The target was a protein from the bacterium Kiloniella that contains a glutathione S-transferase (GST) N-terminal domain. The site combined loops near its N-terminus with helical surfaces, chiefly from the middle and far end of the chain.

Target sequence: MIFYAVPVSNFCAKVEIVLALKDLSAEVRLPPSGYGSAEYKSIVPAGTVPALIHNDLVLSESDSICEYLEEKHTQQKLLPSTIENRAKVRMLARLHDLKVEPLIRSLFKHMAPTQRDMEFIETVKESLSQRLELLIQLGNFNPYIAGEDITLADCGYAPSLLLAQKMFHESNVSFLLPDEFITWQNRLNKHGKVGPVLKKYGHAVDQWIDLKRTQ

The starting design, a 93-residue minibinder: STAADVKAETKELLKFGQKLADEAGGKHKEYKRFLKSIKAKFEAAVASDDDEATKKAKFEKVYEYAAILIFMYTPQKDGDPLDDMGIDFDDDN

Predicted starting complex, target first:
């Protein structure tokens, strides 16, 4: 099983968390000739990361990859047993990909000091904070986003909020997670399988920020 | 994987990074400067008296930093979400 990834991608870290929780191994590869290249697109037509190759199957989109791994590998279930609870987990997971992560991603071009728009960064902070409050209402946080067990609902937010915290810190913008998310983040950082993935991802983000600072 | 395995993979990645630097001719001086620094860290890890676990960790960090530098050097097409993570390494900046 081949996993195409780049170290700084929060969506790749989302898939890495699922692989770690399920005790799965994949051969990790960088896109040949770089992300989005013609050579990479000859292997993965979308030209994006993450991508998973298993036998003749080529999957793009982190949500689809995570659902495939969940269905294929029944150990460490990341979806609950009832239809209703699975729908709720999937709603929370889709809210990450569609509503939360795009706000965080909008900060990327503002990490270079020459392109830092402080009013925009503050606006993103306020919008992100409002969406985290919505997630507290929709989720459970007892102690995981969807309830007592870790689910697919947790896997995207973990690297994305770590990324957001580091970008706001670099920008000298105070960003405070709600208490529910602080407790949740601390538990994931101490988790025997998730913690190492988040630590590795955090170091990659630190190195990326160091390089962006030269702009 | 072993320290030797990570060392070998890191060496291959640095060779690819150097190929990109050679193809740049006289441009992208900041990319070349960062690549030189990363290669110095690699050589320091090779030469160190560290144990195998520490050497493996050092090679893993060098690999990661090289992968990020190469990713940022190969900028993507406009409109791709990851394009905004790249750096313009042009000397005119």
């Amino acid at each position: 099983m081949i996993f195409y990834a780049v170290p700084v991608s929060n969506f790749c870290a989302k898939v890495e968390i699922v692989l770690a929780l399920k005790d799965l191994s994949a051969e990790v590869r960088l896109p040949p000739s770089g992300y989005g290249s013609a050579e990479y697109k000859s292997i993965v037509p979308a030209g994006t990361v993450p991508a998973l190759i298993h036998n003749d199957l080529v999957l793009s989109e982190s949500d689809s990859i995570c659902e495939y791994l969940e269905e294929k590998h029944t150990q460490q279930k990341l979806l609950p047993s009832t239809i209703e609870n699975r729908a709720k987990v999937r709603m929370l997971a889709r809210l990450h990909d569609l509503k939360v992560e795009p706000l965080i991603r909008s900060l990327f071009k503002h990490m270079a000091p020459t392109q830092r728009d402080m009013e925009f960064i503050e606006t993103v902070k306020e919008s992100l904070s409002q969406r985290l409050e919505l997630l507290i209402q929709l989720g459970n946080f007892n102690p995981y986003i969807a309830g007592e067990d870790i689910t697919l609902a947790d896997c995207g937010y973990a690297p994305s909020l770590l990324l957001a915290q580091k970008m706001f810190h670099e920008s000298n913008v105070s960003f405070l997670l709600p208490d529910e998310f602080i407790t949740w983040q601390n538990r994931l950082n101490k988790h025997g399988k998730v913690g190492p993935v988040l630590k590795k991802y955090g170091h990659a983000v630190d190195q990326w920020i160091d390089l962006k600072r030269t702009q | 994987s072993t320290a030797a395995d990570v060392k070998a993979e890191t060496k291959e990645l640095l060779k690819f990074g150097q190929k990109l630097a050679d193809e740049a001719g006289g441009k992208h001086k900041e990319y070349k400067r960062f690549l030189k620094s990363i290669k110095a860290k690699f050589e320091a890890a090779v030469a160190s008296d560290d144990d195998e676990a520490t050497k493996k960790a050092k090679f893993e960090k060098v690999y990661e930093y090289a992968a990020i530098l190469i990713f940022m050097y190969t900028p993507q097409k406009d409109g791709d979400p990851l394009d905004d993570m790249g750096i313009d390494f042009d000397d005119d900046n």

Nothing here was measured: the complexes were predicted, and every change in binding is a computer model's assessment of them. Each design was compared with the parent sequence, meaning the best one up to that point.

D84I, in the binder's C-terminal loop, ranked worse than the starting sequence. It exchanged a carboxylate for a branched hydrocarbon. Neither the start nor the variant could be placed reliably on the target, so no contact could explain the loss.

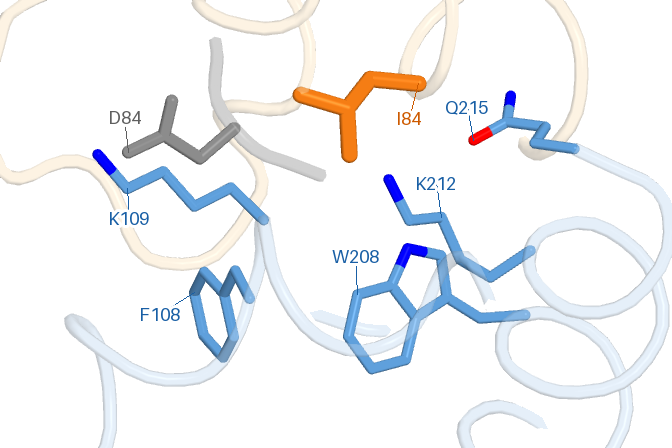
Binder substitution D84I with target F108, K109, W208, K212 and Q215, showing the old side chain in gray, the new one in orange and target residues in blue. Here and below, any dashes link polar atoms that lie close in one sampled model; the text follows the consensus of the predictions, so the two can differ.

With F71M, in the binder's third helix, predicted affinity fell. A rigid aromatic ring gave way to a flexible thioether chain, but the binding mode was uncertain with either residue.

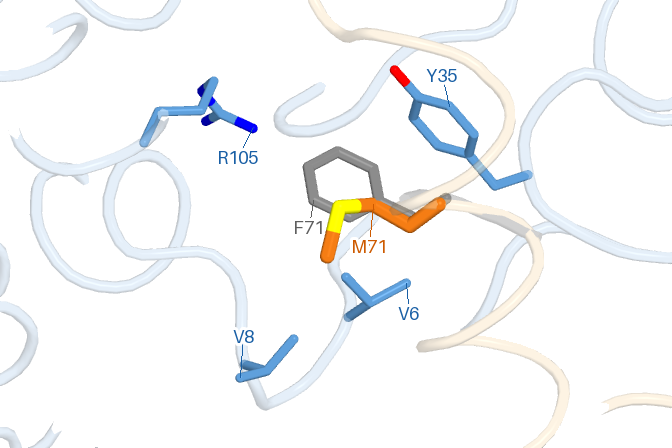
F71M with target V6, V8, Y35 and R105, the old binder laid onto the new pose.

The loop substitution D80M left the ranking about where it was. Replacing the acid with a long nonpolar side chain did not settle how the binder sat, and the parent sequence stayed the same.

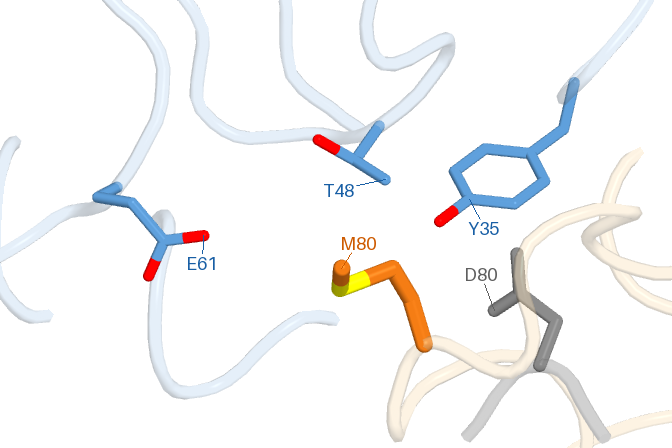
D80M with target Y35, T48 and E61.

L82Q, further along that loop, made no appreciable difference to predicted affinity. Here a nonpolar residue became polar, and again the complex was too uncertain to interpret.

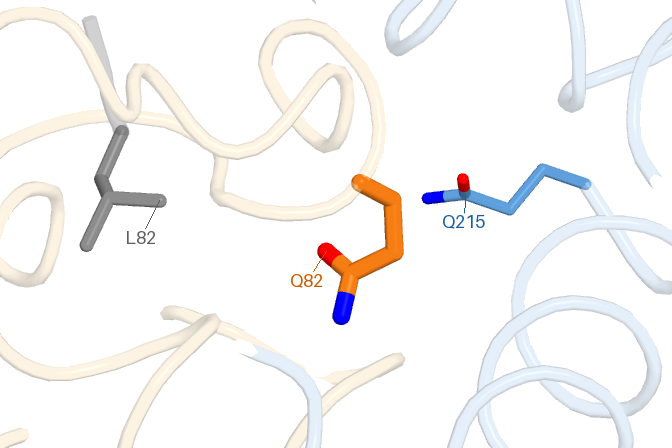
L82Q with target Q215, the old binder superposed on the new pose.

Y63W, Q76F and K77D, made together in helix 3, ranked worse. They added aromatic bulk and reversed a charge without producing a dependable interface. The loss could not be assigned to any one of them.

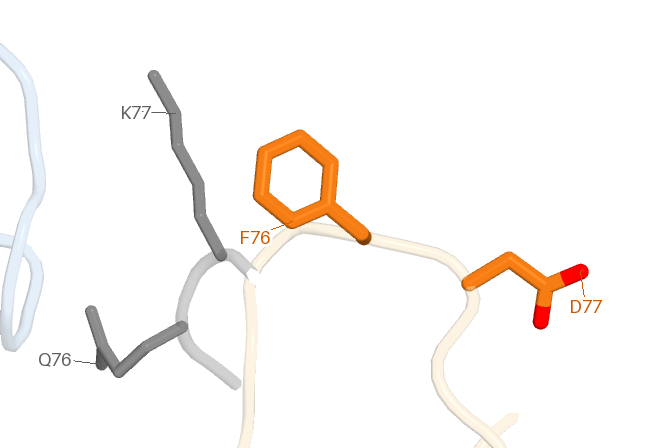
Q76F and K77D, with the old binder laid onto the new pose and no target residue near enough to draw.

Combining A67T in helix 3 with D80S and D84N in the loop lowered predicted affinity. All the new side chains were neutral and polar, and the binder's placement remained unresolved. The start was still the parent sequence.

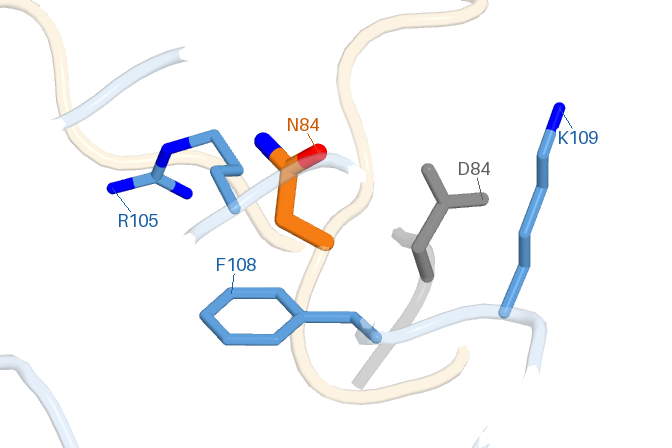
D84N with target R105, F108 and K109.

P75A, in helix 3, ranked far better and became the parent sequence. The binder now had a well-defined position, in which A75 only grazed target Y35. So slight a contact seemed unlikely to explain so large a gain. Proline lacks the amide hydrogen needed for helical hydrogen bonding, whereas alanine readily forms helices, so the likelier explanation was a more regular helix 3 that could present its other side chains to the target.

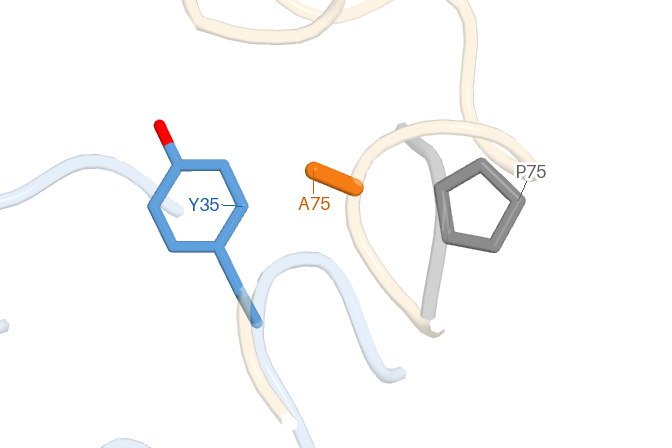
P75A with target Y35.

Predicted affinity rose with D78N, near the end of helix 3, and the substitution was kept. The aspartate had made only glancing contact with target K41. The asparagine hydrogen-bonded to the backbone of target Y35 and rested against G36 beside it. An amide can donate a hydrogen bond as well as accept one, and costs less to desolvate than a carboxylate, which probably suited this exposed stretch of main chain.

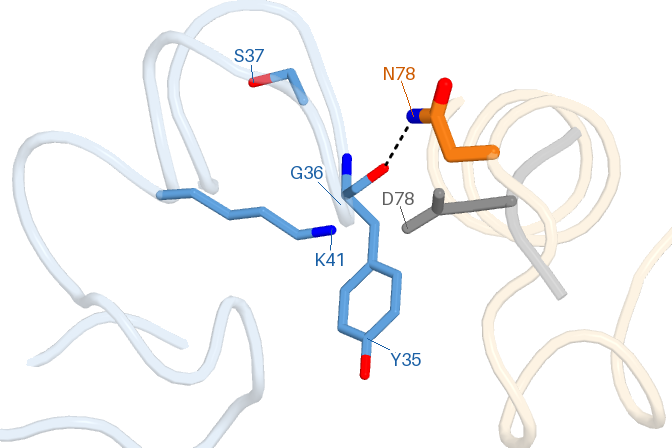
D78N with target Y35, G36, S37 and K41.

F34G, in binder helix 2, ranked about level with the parent sequence and was not retained. The ring had lain against target L211, T214 and Q215, while glycine made no persistent contact. Binder E64 also lost touch with target P7 and A204, and binder E30 settled against target Q215. Either the lost contacts were worth little or the rearrangement offset them.

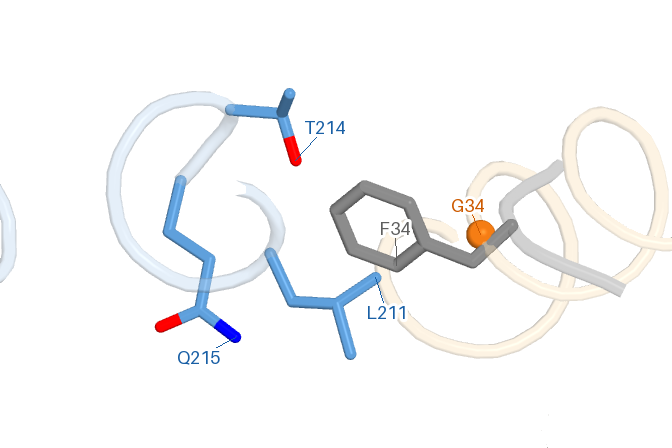
F34G with target L211, T214 and Q215.

E30R, a turn earlier in the same helix, ranked better and was carried forward. Where glutamate had merely brushed target Q215, arginine hydrogen-bonded to both the backbone and the side chain of target T214. Its reach and donor groups plausibly helped, and a positive charge generally suits the C-terminal end of a helix, where T214 lay. The gain came despite binder A75 losing contact with target Y35, and binder D88 losing a backbone hydrogen bond to target Q215.

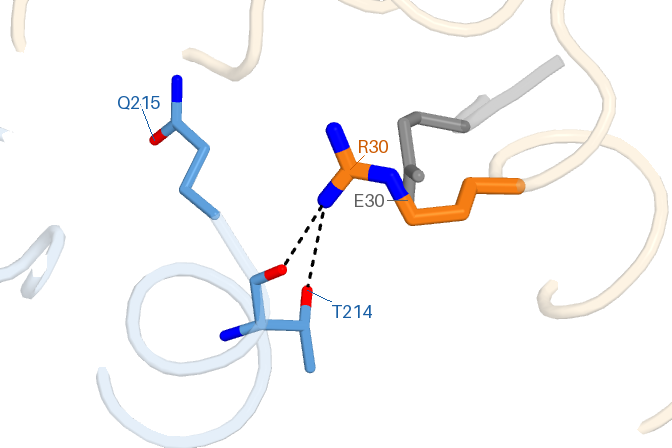
E30R with target T214 and Q215.

I68L, in the middle of helix 3, brought predicted affinity down. Isoleucine had fitted among target P7, V8, A204, Q207 and W208, bridging an N-terminal loop and the C-terminal helix. Leucine kept V8, Q207 and W208 and reached L211, but let go of P7 and A204. Binder E64 lost those same partners, and binder A67 lost target P7. Since the two side chains are isomers, shape was the probable cause.

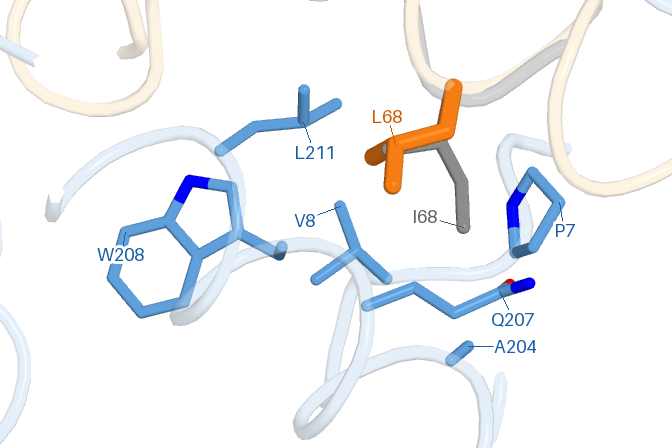
I68L with target P7, V8, A204, Q207, W208 and L211.

At the same position, I68Y ranked far worse. In place of the isoleucine's close fit, there was no longer a trustworthy binding mode. A large ring with a hydroxyl presumably could not be accommodated in this mostly nonpolar recess, and the parent sequence kept I68.

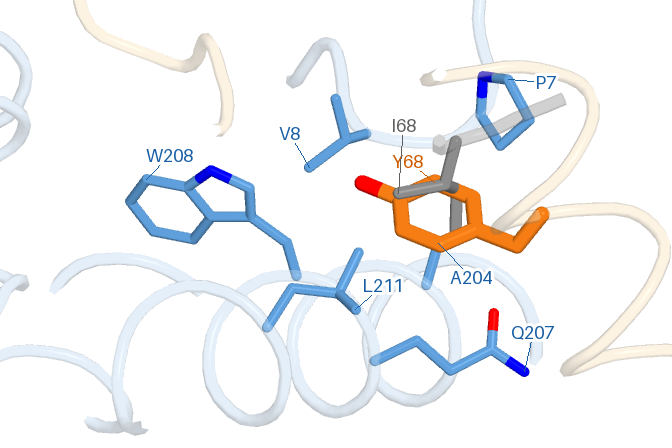
I68Y with target P7, V8, A204, Q207, W208 and L211.

Predicted affinity was essentially unchanged by F16S, in binder helix 1. Phenylalanine had leaned on target S33, and serine found no lasting partner, which suggested that this contact contributed little. The substitution was not kept.

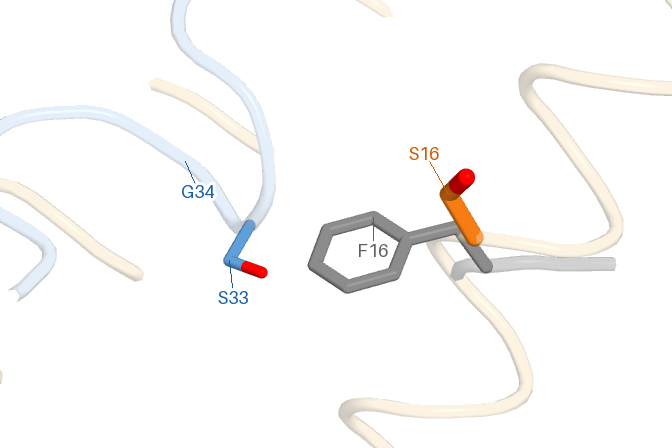
F16S with target S33 and G34.

D80M, now made on a parent sequence carrying P75A, D78N and E30R, ranked far better and was adopted. The aspartate had had no stable contact with the target, whereas methionine lay across target Y35, G36 and G47. Glycines leave the backbone accessible, and a flexible nonpolar chain could plausibly cover that surface along with the neighbouring ring.

The interface also shifted elsewhere. Binder K61 gained a backbone hydrogen bond to target Q207, and binder A75 and D83 met target Y35 and R105, respectively, while binder I68 lost target P7 and Q207. The same substitution had been neutral in the starting sequence, so its benefit apparently depended on the binder already being seated.

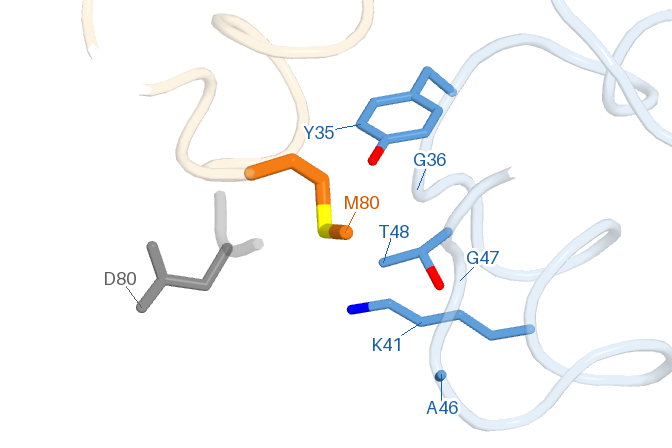
D80M with target Y35, G36, K41, A46, G47 and T48, the old binder laid onto the new pose.

With T74R, in helix 3, predicted affinity fell sharply. Threonine had sat against target G34 and hydrogen-bonded to the backbone of target Y35. Arginine did neither, only skimming target P31, P32 and S33. Binder L13 and Y63 also came away from target L30, and binder F16 from target S33. New contacts from binder Y65, I68 and M80 did not make up the loss. The position probably lay too close to the target loop for so long a side chain.

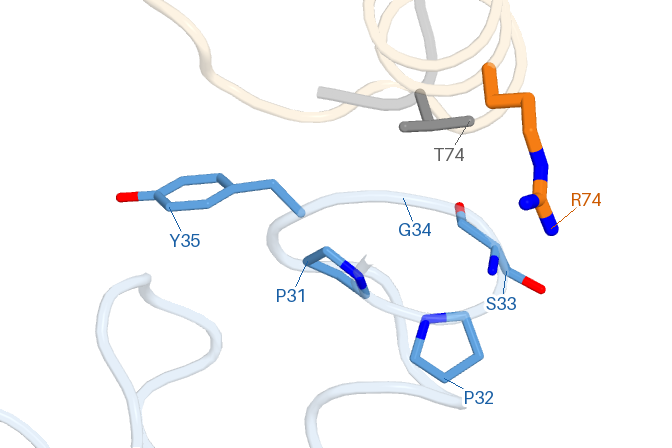
T74R with target P31, P32, S33, G34 and Y35.

A design combining F34T in helix 2, E64Y in helix 3 and M85Y in the loop ranked worse. Binder T34 kept only a faint contact with target L211, losing T214 and Q215. Binder Y64 retained target P7 and K200 and added A204. Binder Y85 preserved the methionine's contacts with target V8, F108 and W208, including the backbone hydrogen bond to W208, and added a hydrogen bond to target N10. Binder L82, meanwhile, lost target Y35. The added contacts did not yield a better design, and no single substitution could be blamed, although the earlier tolerance of glycine argued against loss of the F34 ring as the sole cause.

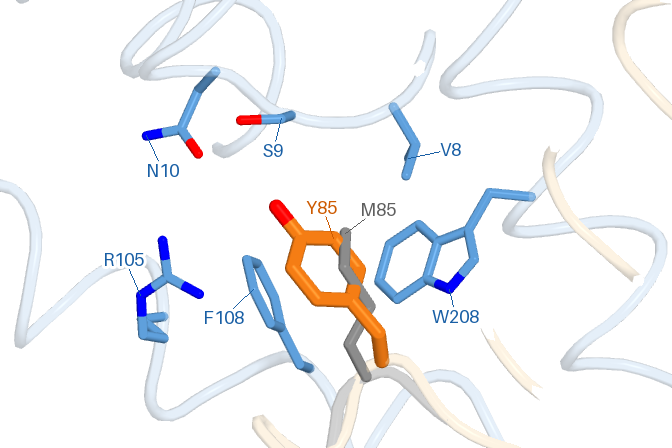
M85Y with target V8, S9, N10, R105, F108 and W208.

A design combining K61S, E64R and Y65L, all in helix 3, ranked better and became the parent sequence. Binder S61 kept the backbone hydrogen bond to target Q207 and added one from its side chain. Binder R64 also hydrogen-bonded to Q207, stayed against target P7, and exchanged target K200 for A204. Binder L65 remained against target Q207 and L211 but gave up the tyrosine's hydrogen bond to target D210. Better pairing with the Q207 amide was a reasonable explanation, though the substitutions were never tested separately.

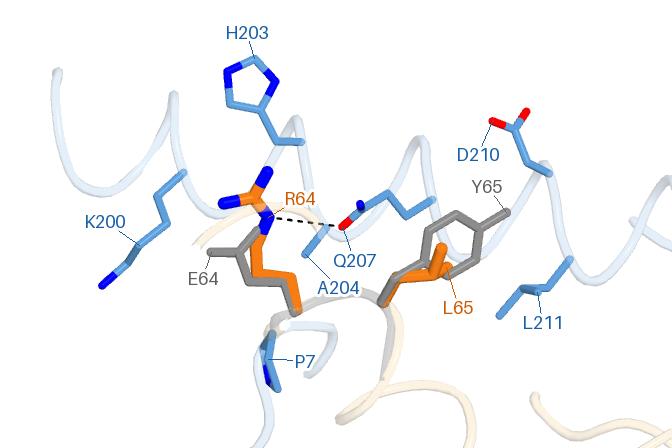
E64R and Y65L with target P7, K200, H203, A204, Q207, D210 and L211.

That design was the best overall. Carrying E30R, K61S, E64R, Y65L, P75A, D78N and D80M, it ranked far better than the start and had a confidently predicted interface.

Its sequence: STAADVKAETKELLKFGQKLADEAGGKHKRYKRFLKSIKAKFEAAVASDDDEATKKAKFESVYRLAAILIFMYTAQKNGMPLDDMGIDFDDDN

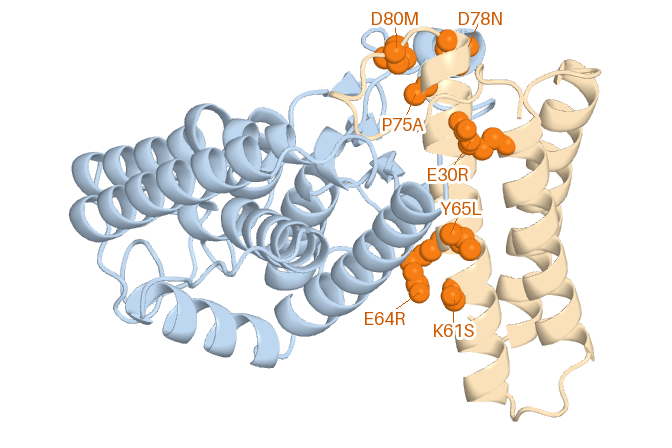
The whole final complex, with the target in pale blue, the binder in pale orange and side chains that differ from the start as orange spheres.

Taken together, the predictions favored a binder whose third helix spanned the target's N-terminal loops and C-terminal helix, with alanine rather than proline at binder position 75. In the middle, they preferred isoleucine at binder position 68, against target V8, A204, W208 and L211. Nearby, binder F71 covered target V6, V8 and Y35. The target loop around Y35 suited compact polar residues that could bond to its backbone, binder T74 and N78, together with the flexible, nonpolar M80.

Along the target's C-terminal helix, the favored designs offered hydrogen-bonding side chains: binder S61 and R64 at target Q207, accompanied by the nonpolar L65, and binder R30 at the helix end. In the final model, however, R30 rested against target Q215 without its earlier bonds to T214. The binder's loop completed the interface, with M85 against target V8, F108 and W208 and D83 in a salt bridge with target R105, though neither was tested alone. The rings of binder F16 and F34 each appeared dispensable. What the predictions disfavored was proline at binder position 75, leucine or especially tyrosine at 68, arginine at 74 and, once the binder was seated, acidic side chains at 30, 78 and 80.